# Nanobody design against Funneliformis 12655_t:CDS:1

The surface this nanobody covers on 12655_t:CDS:1, a protein from Funneliformis, consists of two short stretches of strand and the loops near them. It mixes aromatic and aliphatic side chains with acidic groups and accessible backbone. Nothing here comes from a binding experiment: structures and outcomes alike are predictions.

Target sequence: MKVQIILLFFIAYLASESYAKQCKISCKGKNVHEIGGSGSGCYGLDPSDPFRSCEASTPGTSYEFFDDFGCKGSVVRSGQDFVVFRPPPVKAKSVKISCP

Starting nanobody: QVQLVESGGGSVQAGGSLRLSCAASGNISSLFLVGWFRQAPGKEREGVAALLIKYSYTYYADSVKGRFTVSLDNAKNTVYLQMNSLKPEDTALYYCAAAGPRFPFNWNSPGSYDYWGQGTQVTVSA

Predicted starting complex, target first:
Amino acid sequence: MKVQIILLFFIAYLASESYAKQCKISCKGKNVHEIGGSGSGCYGLDPSDPFRSCEASTPGTSYEFFDDFGCKGSVVRSGQDFVVFRPPPVKAKSVKISCP
Amino acid sequence: QVQLVESGGGSVQAGGSLRLSCAASGNISSLFLVGWFRQAPGKEREGVAALLIKYSYTYYADSVKGRFTVSLDNAKNTVYLQMNSLKPEDTALYYCAAAGPRFPFNWNSPGSYDYWGQGTQVTVSA
């Protein structure tokens, strides 16, 4: 009984660590760009390679693209999991990635 | 190829000000991102402020917004961190860091930086 309770806390702790693990999105412009890997956060982008699609590594990952650095200004696009964007391709200076 | 040397650290009472300098051995305007990190004893190194050079864009940790200002003097090849309204919680070893062009980047992640200085101590007494 005590061992099972400890194991359940350990499993829950490991599951928590998995959710806090890196989640990434792979976005395709002319090149493929992997973004993220440090958990939820704001990532700076080069707007010179606009994205036509993005795919998340972990189900439930969402992303918001901004027209300024630091996840400031206006959200120009958003998505979750896998998205093929309607034209024009997403030209952004930053993206906010939210891991599940 | 780039060497960074911090200076301007010291001891100050709470509410005081200090200005840190980071002198670069190479042409700092050819770099992409320059930032300040700090590490208090027993804690992980954390991002404080950064400057995205090409765009003159600045980043600040929430804990220092409104109190600290990062700036660049191209003529002196030097980055500054003006620290005002200092608190005991600001006590730490402060590092200058720099990176060449890379995208994507995360300004407050140490892994985003290629070059590091030796650090300068800032101590804020109550």
């Amino acid at each position: 009984m005590k061992v099972q309770i400890i194991l359940l806390f350990f499993i829950a702790y490991l599951a928590s660590e998995s959710y806090a693990k890196q989640c990434k999105i792979s976005c395709k412009g002319k090149n493929v760009h992997e973004i993220g890997g440090s958990g939820s956060g704001c990532y700076g982008l080069d707007p010179s390679d606009p994205f036509r699609s993005c795919e998340a590594s972990t189900p439930g990952t969402s992303y918001e693209f901004f027209d300024d650095f630091g996840c400031k200004g206006s959200v120009v696009r958003s998505g979750q999991d896998f998205v093929v964007f309607r034209p024009p391709p997403v030209k952004a200076k930053s993206v906010k990635i939210s891991c599940p | 190829q780039v060497q960074l040397v911090e200076s301007g650290g010291g001891s100050v009472q709470a509410g005081g000000s200090l200005r840190l300098s980071c002198a670069a051995s190479g042409n700092i305007s050819s770099l992409f991102l320059v930032g300040w990190f700090r590490q208090a004893p027993g804690k992980e190194r954390e991002g404080v402020a950064a400057l995205l050079i090409k765009y003159s864009y600045t980043y600040y940790a929430d804990s220092v917004k409104g109190r600290f200002t990062v700036s660049l003097d191209n003529a002196k090849n030097t980055v500054y961190l003006q620290m005002n309204s200092l608190k005991p919680e600001d006590t730490a070893l402060y590092y200058c860091a720099a990176a060449g062009p890379r995208f994507p980047f995360n300004w407050n992640s140490p892994g985003s930086y290629d070059y590091w200085g030796q650090g300068t101590q800032v101590t804020v007494s109550a």

Numbering is sequential along each chain and follows no antibody scheme. At the start, the binder's CDR3 lies along the target's strands. Binder Phe103 rests on target Gly44, Leu45 and Asp46, binder Pro104 on target Ile35, and binder Asn106 on target Tyr43, while binder Phe105 forms a backbone hydrogen bond with target Gly44. In CDR2, binder Leu52, Tyr55 and Tyr57 gather around target Phe69. All replacements are in the binder, and each trial is made from, and compared with, the best design so far.

## Trial 1: p.Pro104Leu + p.Phe105Tyr

This pair of CDR3 replacements is computed to be favorable and is carried forward. Leu104 retains proline's contact with target Ile35 and also reaches target Tyr43. Tyr105 keeps the backbone hydrogen bond to target Gly44 and extends its packing to target Leu45.

Elsewhere, binder Phe32 and Tyr55 settle against target Asp46, with Tyr55 forming a hydrogen bond, while binder Tyr57 loses its bond to the backbone of target Phe69. The interface appears to readjust, and this trial cannot credit either replacement alone.

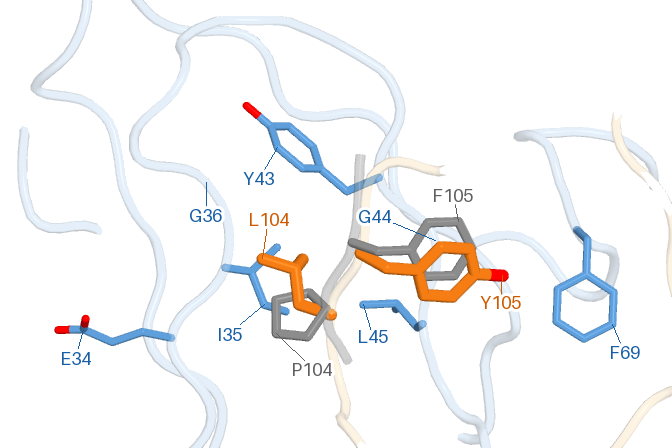
The p.Pro104Leu + p.Phe105Tyr site, with old side chains in gray, new ones in orange and target residues, including Ile35, Tyr43, Gly44 and Leu45, in blue. Only one of the repeated predictions is pictured each time, with dashes for its possible hydrogen bonds; the text goes by what most predictions agree on, which may be fewer bonds.

## Trial 2: p.Tyr55Asp + p.Phe103Gln

Together, these replacements are computed to be strongly unfavorable, and the complex can no longer be modelled reliably. In CDR2, binder Tyr55 hydrogen-bonds to target Asp46 and lies against that residue, Pro47 and Phe69. Binder Phe103 contacts target His33, Ile35, Leu45, Asp46 and Phe51, with a backbone hydrogen bond to Asp46.

Aspartate would put negative charge near an acidic target residue, and glutamine would bring a polar amide to a largely hydrophobic patch. Either could be responsible.

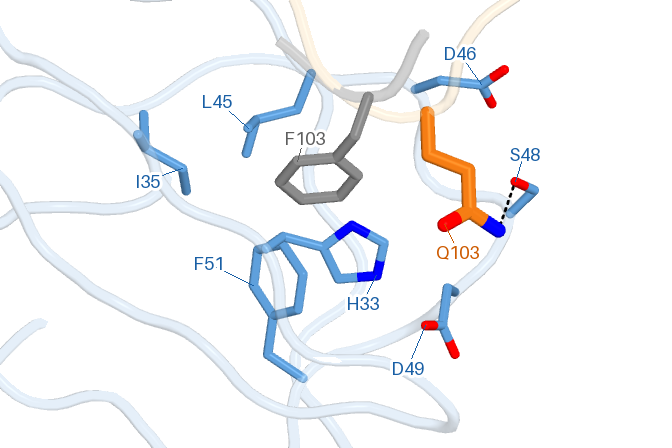
The p.Phe103Gln replacement beside target His33, Ile35, Leu45, Asp46 and Phe51.

## Trial 3: p.Phe32Val

Valine at this CDR1 position is computed to be strongly unfavorable. Binder Phe32 lies against target Asp46, whereas the variant has no dependable binding pose. A short, branched side chain probably cannot fill the ring's space, although the effect is large for such a modest contact.

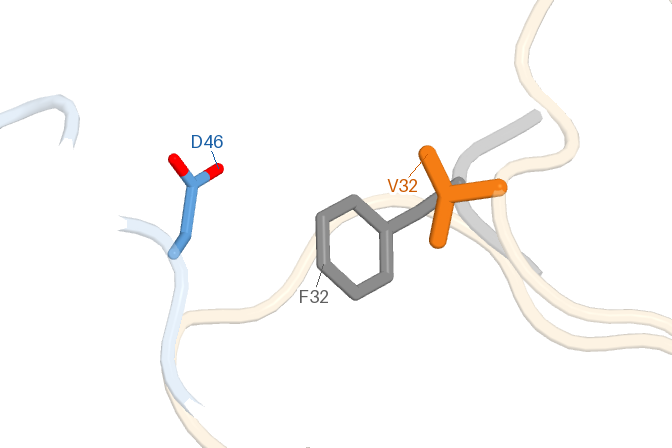
The p.Phe32Val replacement next to target Asp46.

## Trial 4: p.Phe32Leu

Leucine at the same position is computed to be unfavorable, though less so than valine. It makes no consistent contact with the target, and binder Phe103 also stops packing against target Asp46. Since both aliphatic substitutes fall short, the ring's size and flat shape seem to matter, perhaps partly by supporting neighboring binder loops.

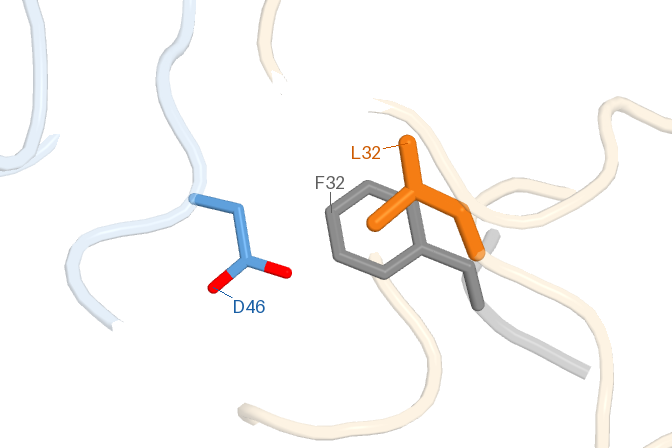
Target Asp46 and the p.Phe32Leu replacement.

## Trial 5: p.Asn106Glu

The change is computed to be favorable, and Glu106 joins the best design so far. Like asparagine, this CDR3 residue rests on target Tyr43, but it also forms a hydrogen bond with Ser38 in a target loop. The larger side chain may fit this spot better. Whether the new bond itself supplies the gain cannot be told from this comparison.

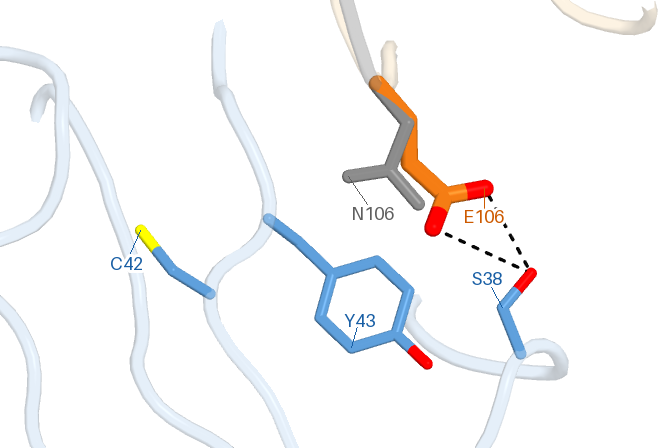
The p.Asn106Glu replacement with target Ser38 and Tyr43.

## Trial 6: p.Tyr105His

Histidine here is computed to be strongly unfavorable, leaving the binder's placement uncertain. Binder Tyr105 packs against target Gly44 and Leu45 while its backbone bonds to Gly44. Histidine has the same backbone groups, so its smaller, more polar ring presumably fails to hold them in place against the strand.

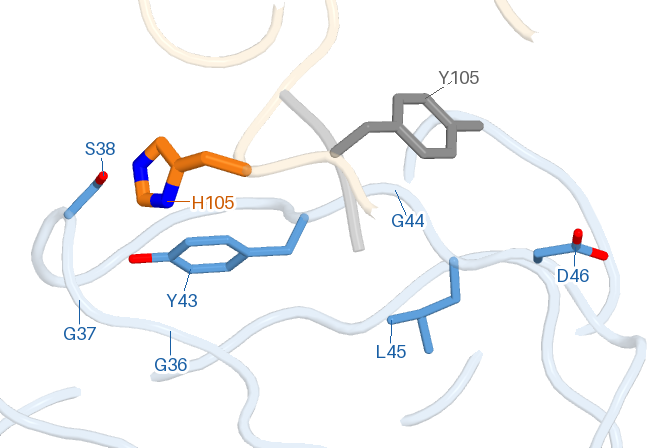
The p.Tyr105His variant laid onto the earlier design's pose, near target Tyr43, Gly44 and Leu45.

## Trial 7: p.Tyr55Met

This CDR2 replacement is computed to be strongly unfavorable, and no convincing complex emerges. Binder Tyr55 spans target Asp46, Pro47 and Phe69, so it touches two separate target loops. Methionine is hydrophobic but offers neither a flat ring nor a hydroxyl to bond with Asp46, and either loss could explain the result.

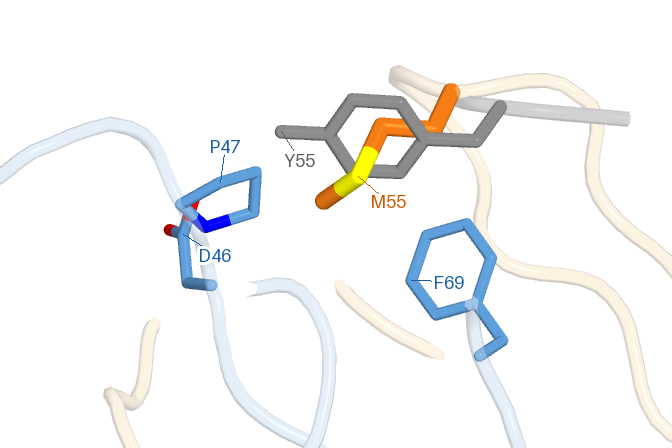
The p.Tyr55Met replacement among target Asp46, Pro47 and Phe69.

## Trial 8: p.Tyr105Asn + p.Glu106Leu

The combination is computed to be strongly unfavorable and yields no reliable pose. Asparagine removes the ring that covers target Gly44 and Leu45. Leucine removes the carboxylate that bonds to target Ser38, though it could still lie on target Tyr43. The histidine result casts suspicion on binder position 105, but this pair does not separate the effects.

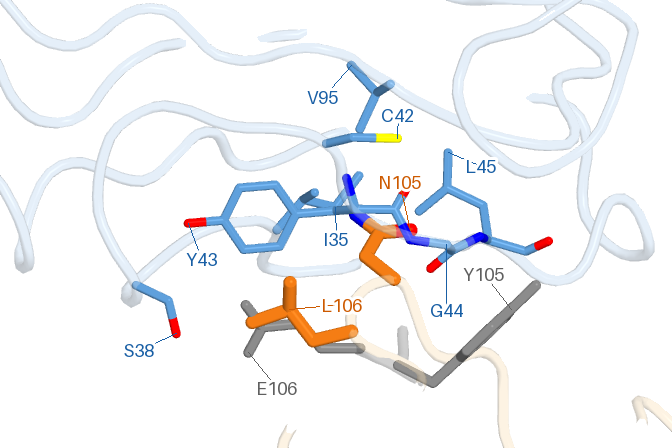
The p.Tyr105Asn + p.Glu106Leu variant superimposed on the earlier design's pose, with target Ser38, Tyr43, Gly44 and Leu45.

## Trial 9: p.Tyr105Phe

Restoring the starting phenylalanine is computed to be strongly unfavorable. Binder Phe105 keeps the backbone bond to target Gly44, still packs on Gly44 and Leu45, and even reaches target Phe69. Binder Tyr55, however, loses its packing against target Asp46.

These shifts hardly explain so large a penalty. The hydroxyl of Tyr105 has no identified bonding partner on the target, but it may help position the ring and its neighbors.

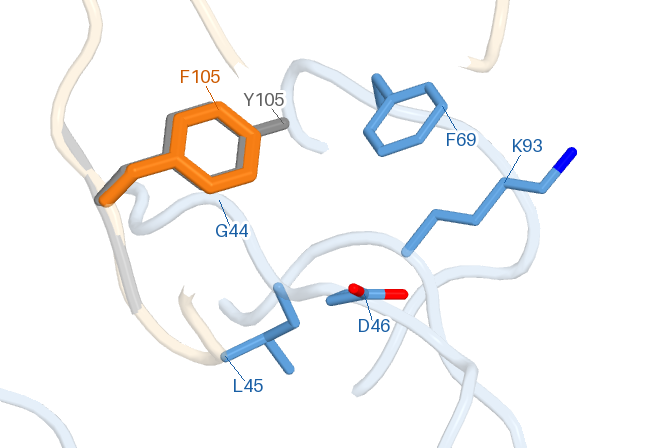
The p.Tyr105Phe replacement near target Gly44, Leu45, Asp46 and Phe69.

## Trial 10: p.Tyr105Met

Methionine at this position is computed to be strongly unfavorable, with no well-defined binding pose. Its flexible chain replaces the rigid ring lying over target Gly44 and Leu45. Taken with histidine and phenylalanine, this suggests that neither aromaticity nor hydrophobicity is enough, and that the site suits the whole tyrosine side chain.

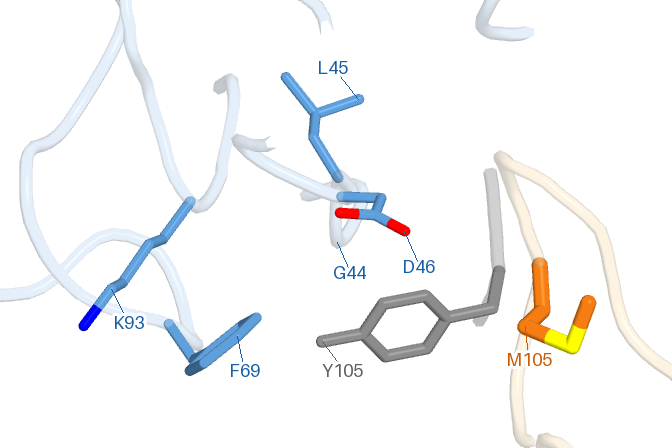
Target Gly44, Leu45 and Phe69 around the p.Tyr105Met replacement.

## Trial 11: p.Tyr59Trp + p.Phe103Met

These two replacements are computed to be strongly unfavorable, and the binder's position becomes unclear. In CDR2, binder Tyr59 only grazes target Phe69 and Gly70, whereas binder Phe103 sits against target His33, Ile35, Leu45 and Phe51. Losing that well-packed ring is a plausible cause, but a bulky tryptophan could also crowd the edge of the interface.

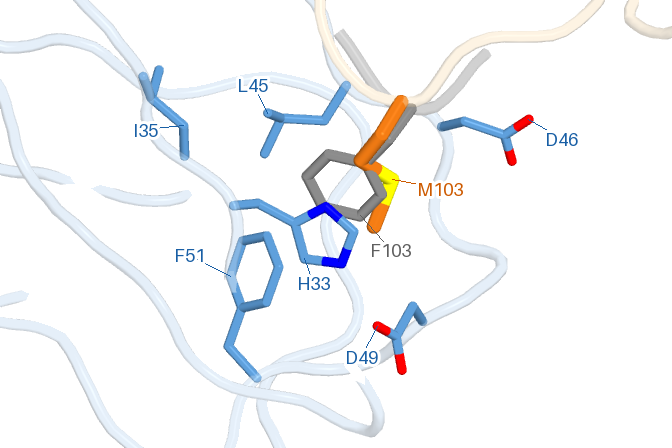
The p.Phe103Met replacement facing target His33, Ile35, Leu45 and Phe51.

## Trial 12: p.Leu104Ser

Serine in this part of CDR3 is computed to be strongly favorable and is carried forward. Binder Leu104 packs on target Ile35 and Tyr43. Ser104 gives up Tyr43, stays against Ile35 and gains a hydrogen bond to the backbone of target Glu34. A smaller residue may let the loop seat more comfortably on the strands, and this trial cannot distinguish that benefit from the new bond's.

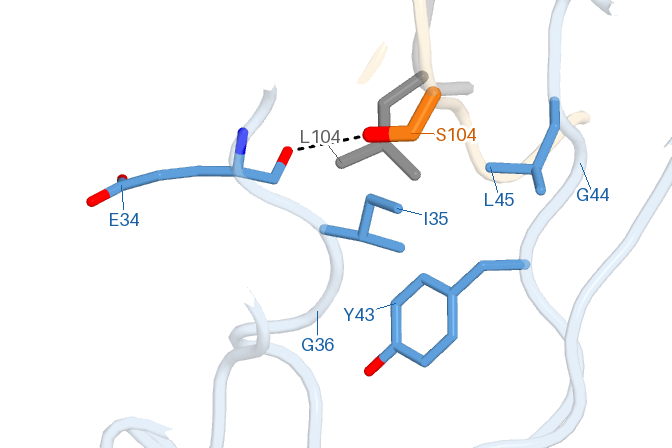
The p.Leu104Ser replacement alongside target Glu34, Ile35 and Tyr43.

## Trial 13: p.Glu106Leu

On its own, this replacement is computed to be about neutral, so glutamate stays. Leu106 loses the hydrogen bond to target Ser38 but continues to rest on target Tyr43. Neither the bond nor the negative charge therefore looks necessary in this background. Glutamate's earlier advantage over asparagine may instead reflect a better fit of its extra carbon against the target's ring.

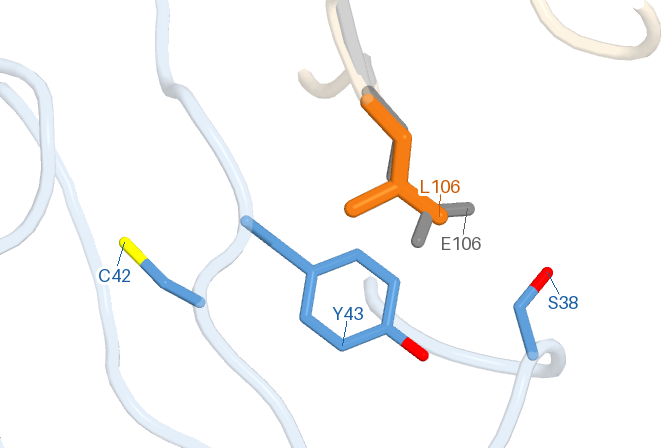
Target Ser38 and Tyr43 beside the p.Glu106Leu replacement.

## Trial 14: p.Tyr59Leu

The computed effect of this CDR2 replacement is unfavorable. Binder Tyr59 brushes target Phe69 and Gly70, while leucine brushes only Gly70. Such light contacts explain little. The ring may help cover the edge of the site or support the binder's own loop.

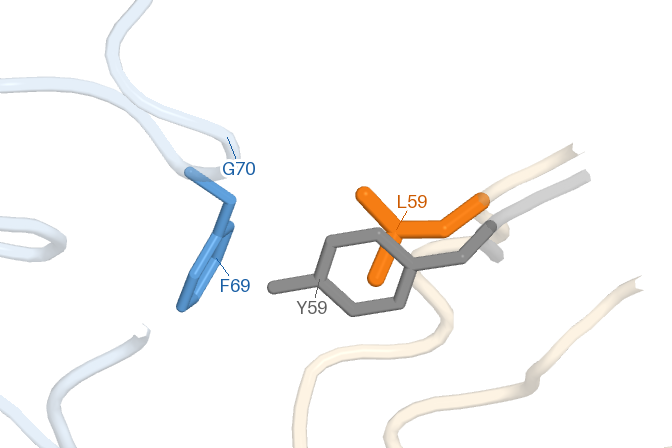
The p.Tyr59Leu replacement near target Phe69 and Gly70.

## Trial 15: p.Phe32Leu + p.Leu52Gly

This pairing is computed to be strongly unfavorable. Binder position 32 loses its contact with target Asp46, binder position 52 loses its contact with target Phe69, and neither finds a steady new partner. Leu32 alone carried a smaller penalty in an earlier background, so glycine probably adds to the cost by leaving a gap beside Phe69 or loosening CDR2.

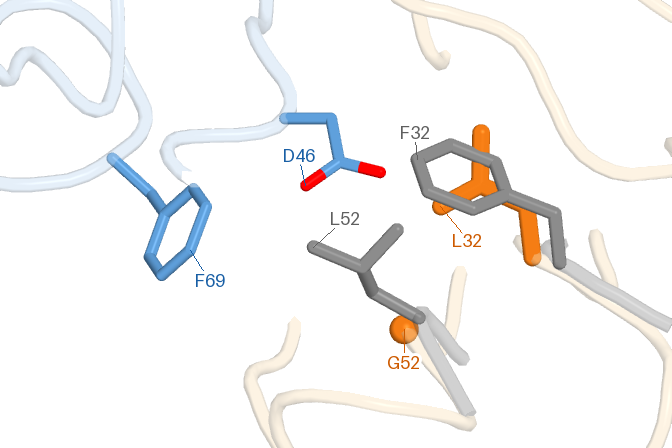
The p.Phe32Leu + p.Leu52Gly replacements with target Asp46 and Phe69.

## Trial 16: p.Ser104Ala

Alanine is computed to make essentially no difference, and serine is retained. Binder Ala104 still packs on target Ile35 but lacks the hydrogen bond to the backbone of target Glu34. That bond thus appears dispensable, and small size is the likelier reason that serine improves on leucine.

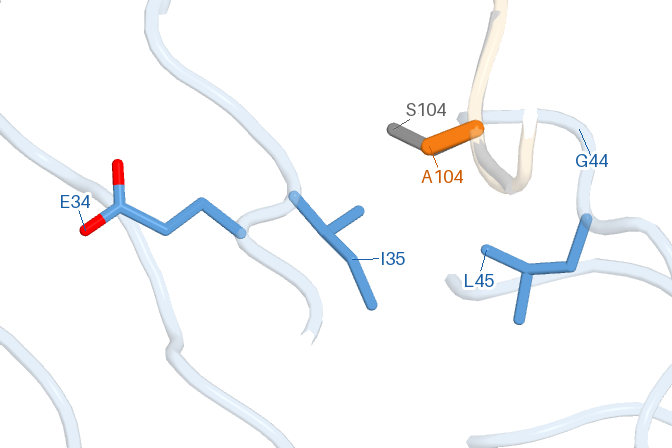
The p.Ser104Ala replacement next to target Glu34 and Ile35.

## Trial 17: p.Leu52Glu + p.Tyr57Phe

Making both CDR2 replacements is computed to be strongly unfavorable. Phe57 stays against target Phe69, as tyrosine does, but Glu52 loses leucine's contact there. The disturbance spreads: binder Phe32 and Tyr55 no longer pack on target Asp46, and Tyr55 loses its hydrogen bond to it. A carboxylate beside a hydrophobic ring is the likelier cause, although neither replacement is tested alone.

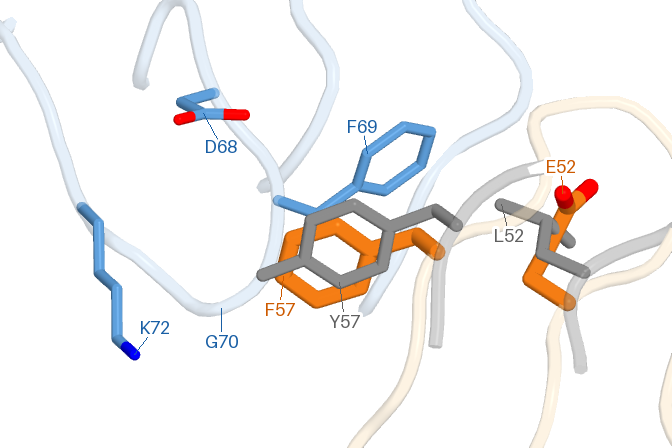
The p.Leu52Glu + p.Tyr57Phe replacements near target Asp68, Phe69, Gly70 and Lys72.

## Trial 18: p.Tyr105Asn

Asparagine alone is computed to be strongly unfavorable, and the complex cannot be placed with confidence. Its short amide presumably cannot cover target Gly44 and Leu45 as tyrosine does. Since p.Glu106Leu is neutral in this background, Asn105 probably also accounts for the outcome of trial 8.

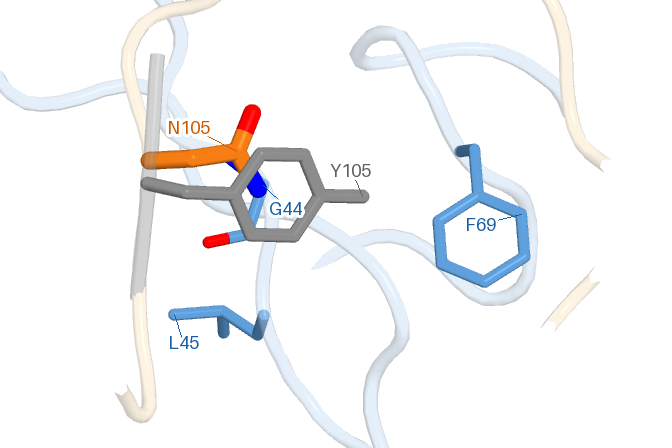
The p.Tyr105Asn replacement with target Gly44, Leu45 and Phe69.

## The resulting design

The best design overall comes from trial 12 and differs from the start by p.Pro104Ser + p.Phe105Tyr + p.Asn106Glu. These CDR3 changes are together computed to be strongly favorable, and the interface is predicted with confidence.

Final nanobody: QVQLVESGGGSVQAGGSLRLSCAASGNISSLFLVGWFRQAPGKEREGVAALLIKYSYTYYADSVKGRFTVSLDNAKNTVYLQMNSLKPEDTALYYCAAAGPRFSYEWNSPGSYDYWGQGTQVTVSA

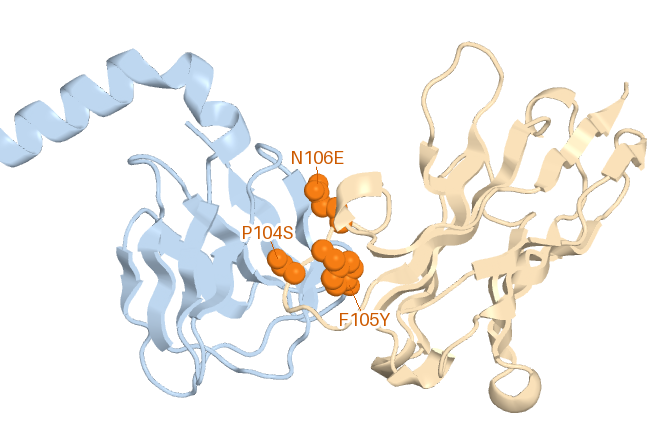
The whole final complex, with the target in pale blue, the binder in pale orange and the side chains that differ from the start as orange spheres.

## What this target wants from a binder

The predictions favor a CDR3 that lies along the target's strands, with backbone hydrogen bonds from binder position 103 to target Asp46 and from binder position 105 to target Gly44. Tyrosine at 105 is the clearest preference, as histidine, phenylalanine, methionine and asparagine all carry large computed penalties. Binder Phe103 covers the patch formed by target His33, Ile35, Leu45 and Phe51 and looks worth keeping, though it is only ever replaced alongside another residue.

Between those rings, the predictions favor a small residue at binder position 104, either serine or alanine, against target Ile35. At binder position 106, glutamate improves on asparagine, and leucine serves about as well as glutamate against target Tyr43.

Outside CDR3, they favor binder Phe32 against target Asp46 and binder Tyr55 bridging target Asp46, Pro47 and Phe69. Binder Leu52 and Tyr57 complete the packing around Phe69, on evidence from paired replacements only, and binder Tyr59 is preferred to leucine at the rim.

The predictions argue against bulk at binder position 104, any of the tested substitutes for Tyr105, and aliphatic side chains at binder positions 32, 55 and 59. More tentatively, they also discourage glycine at binder position 52 and acidic residues at 52 or 55.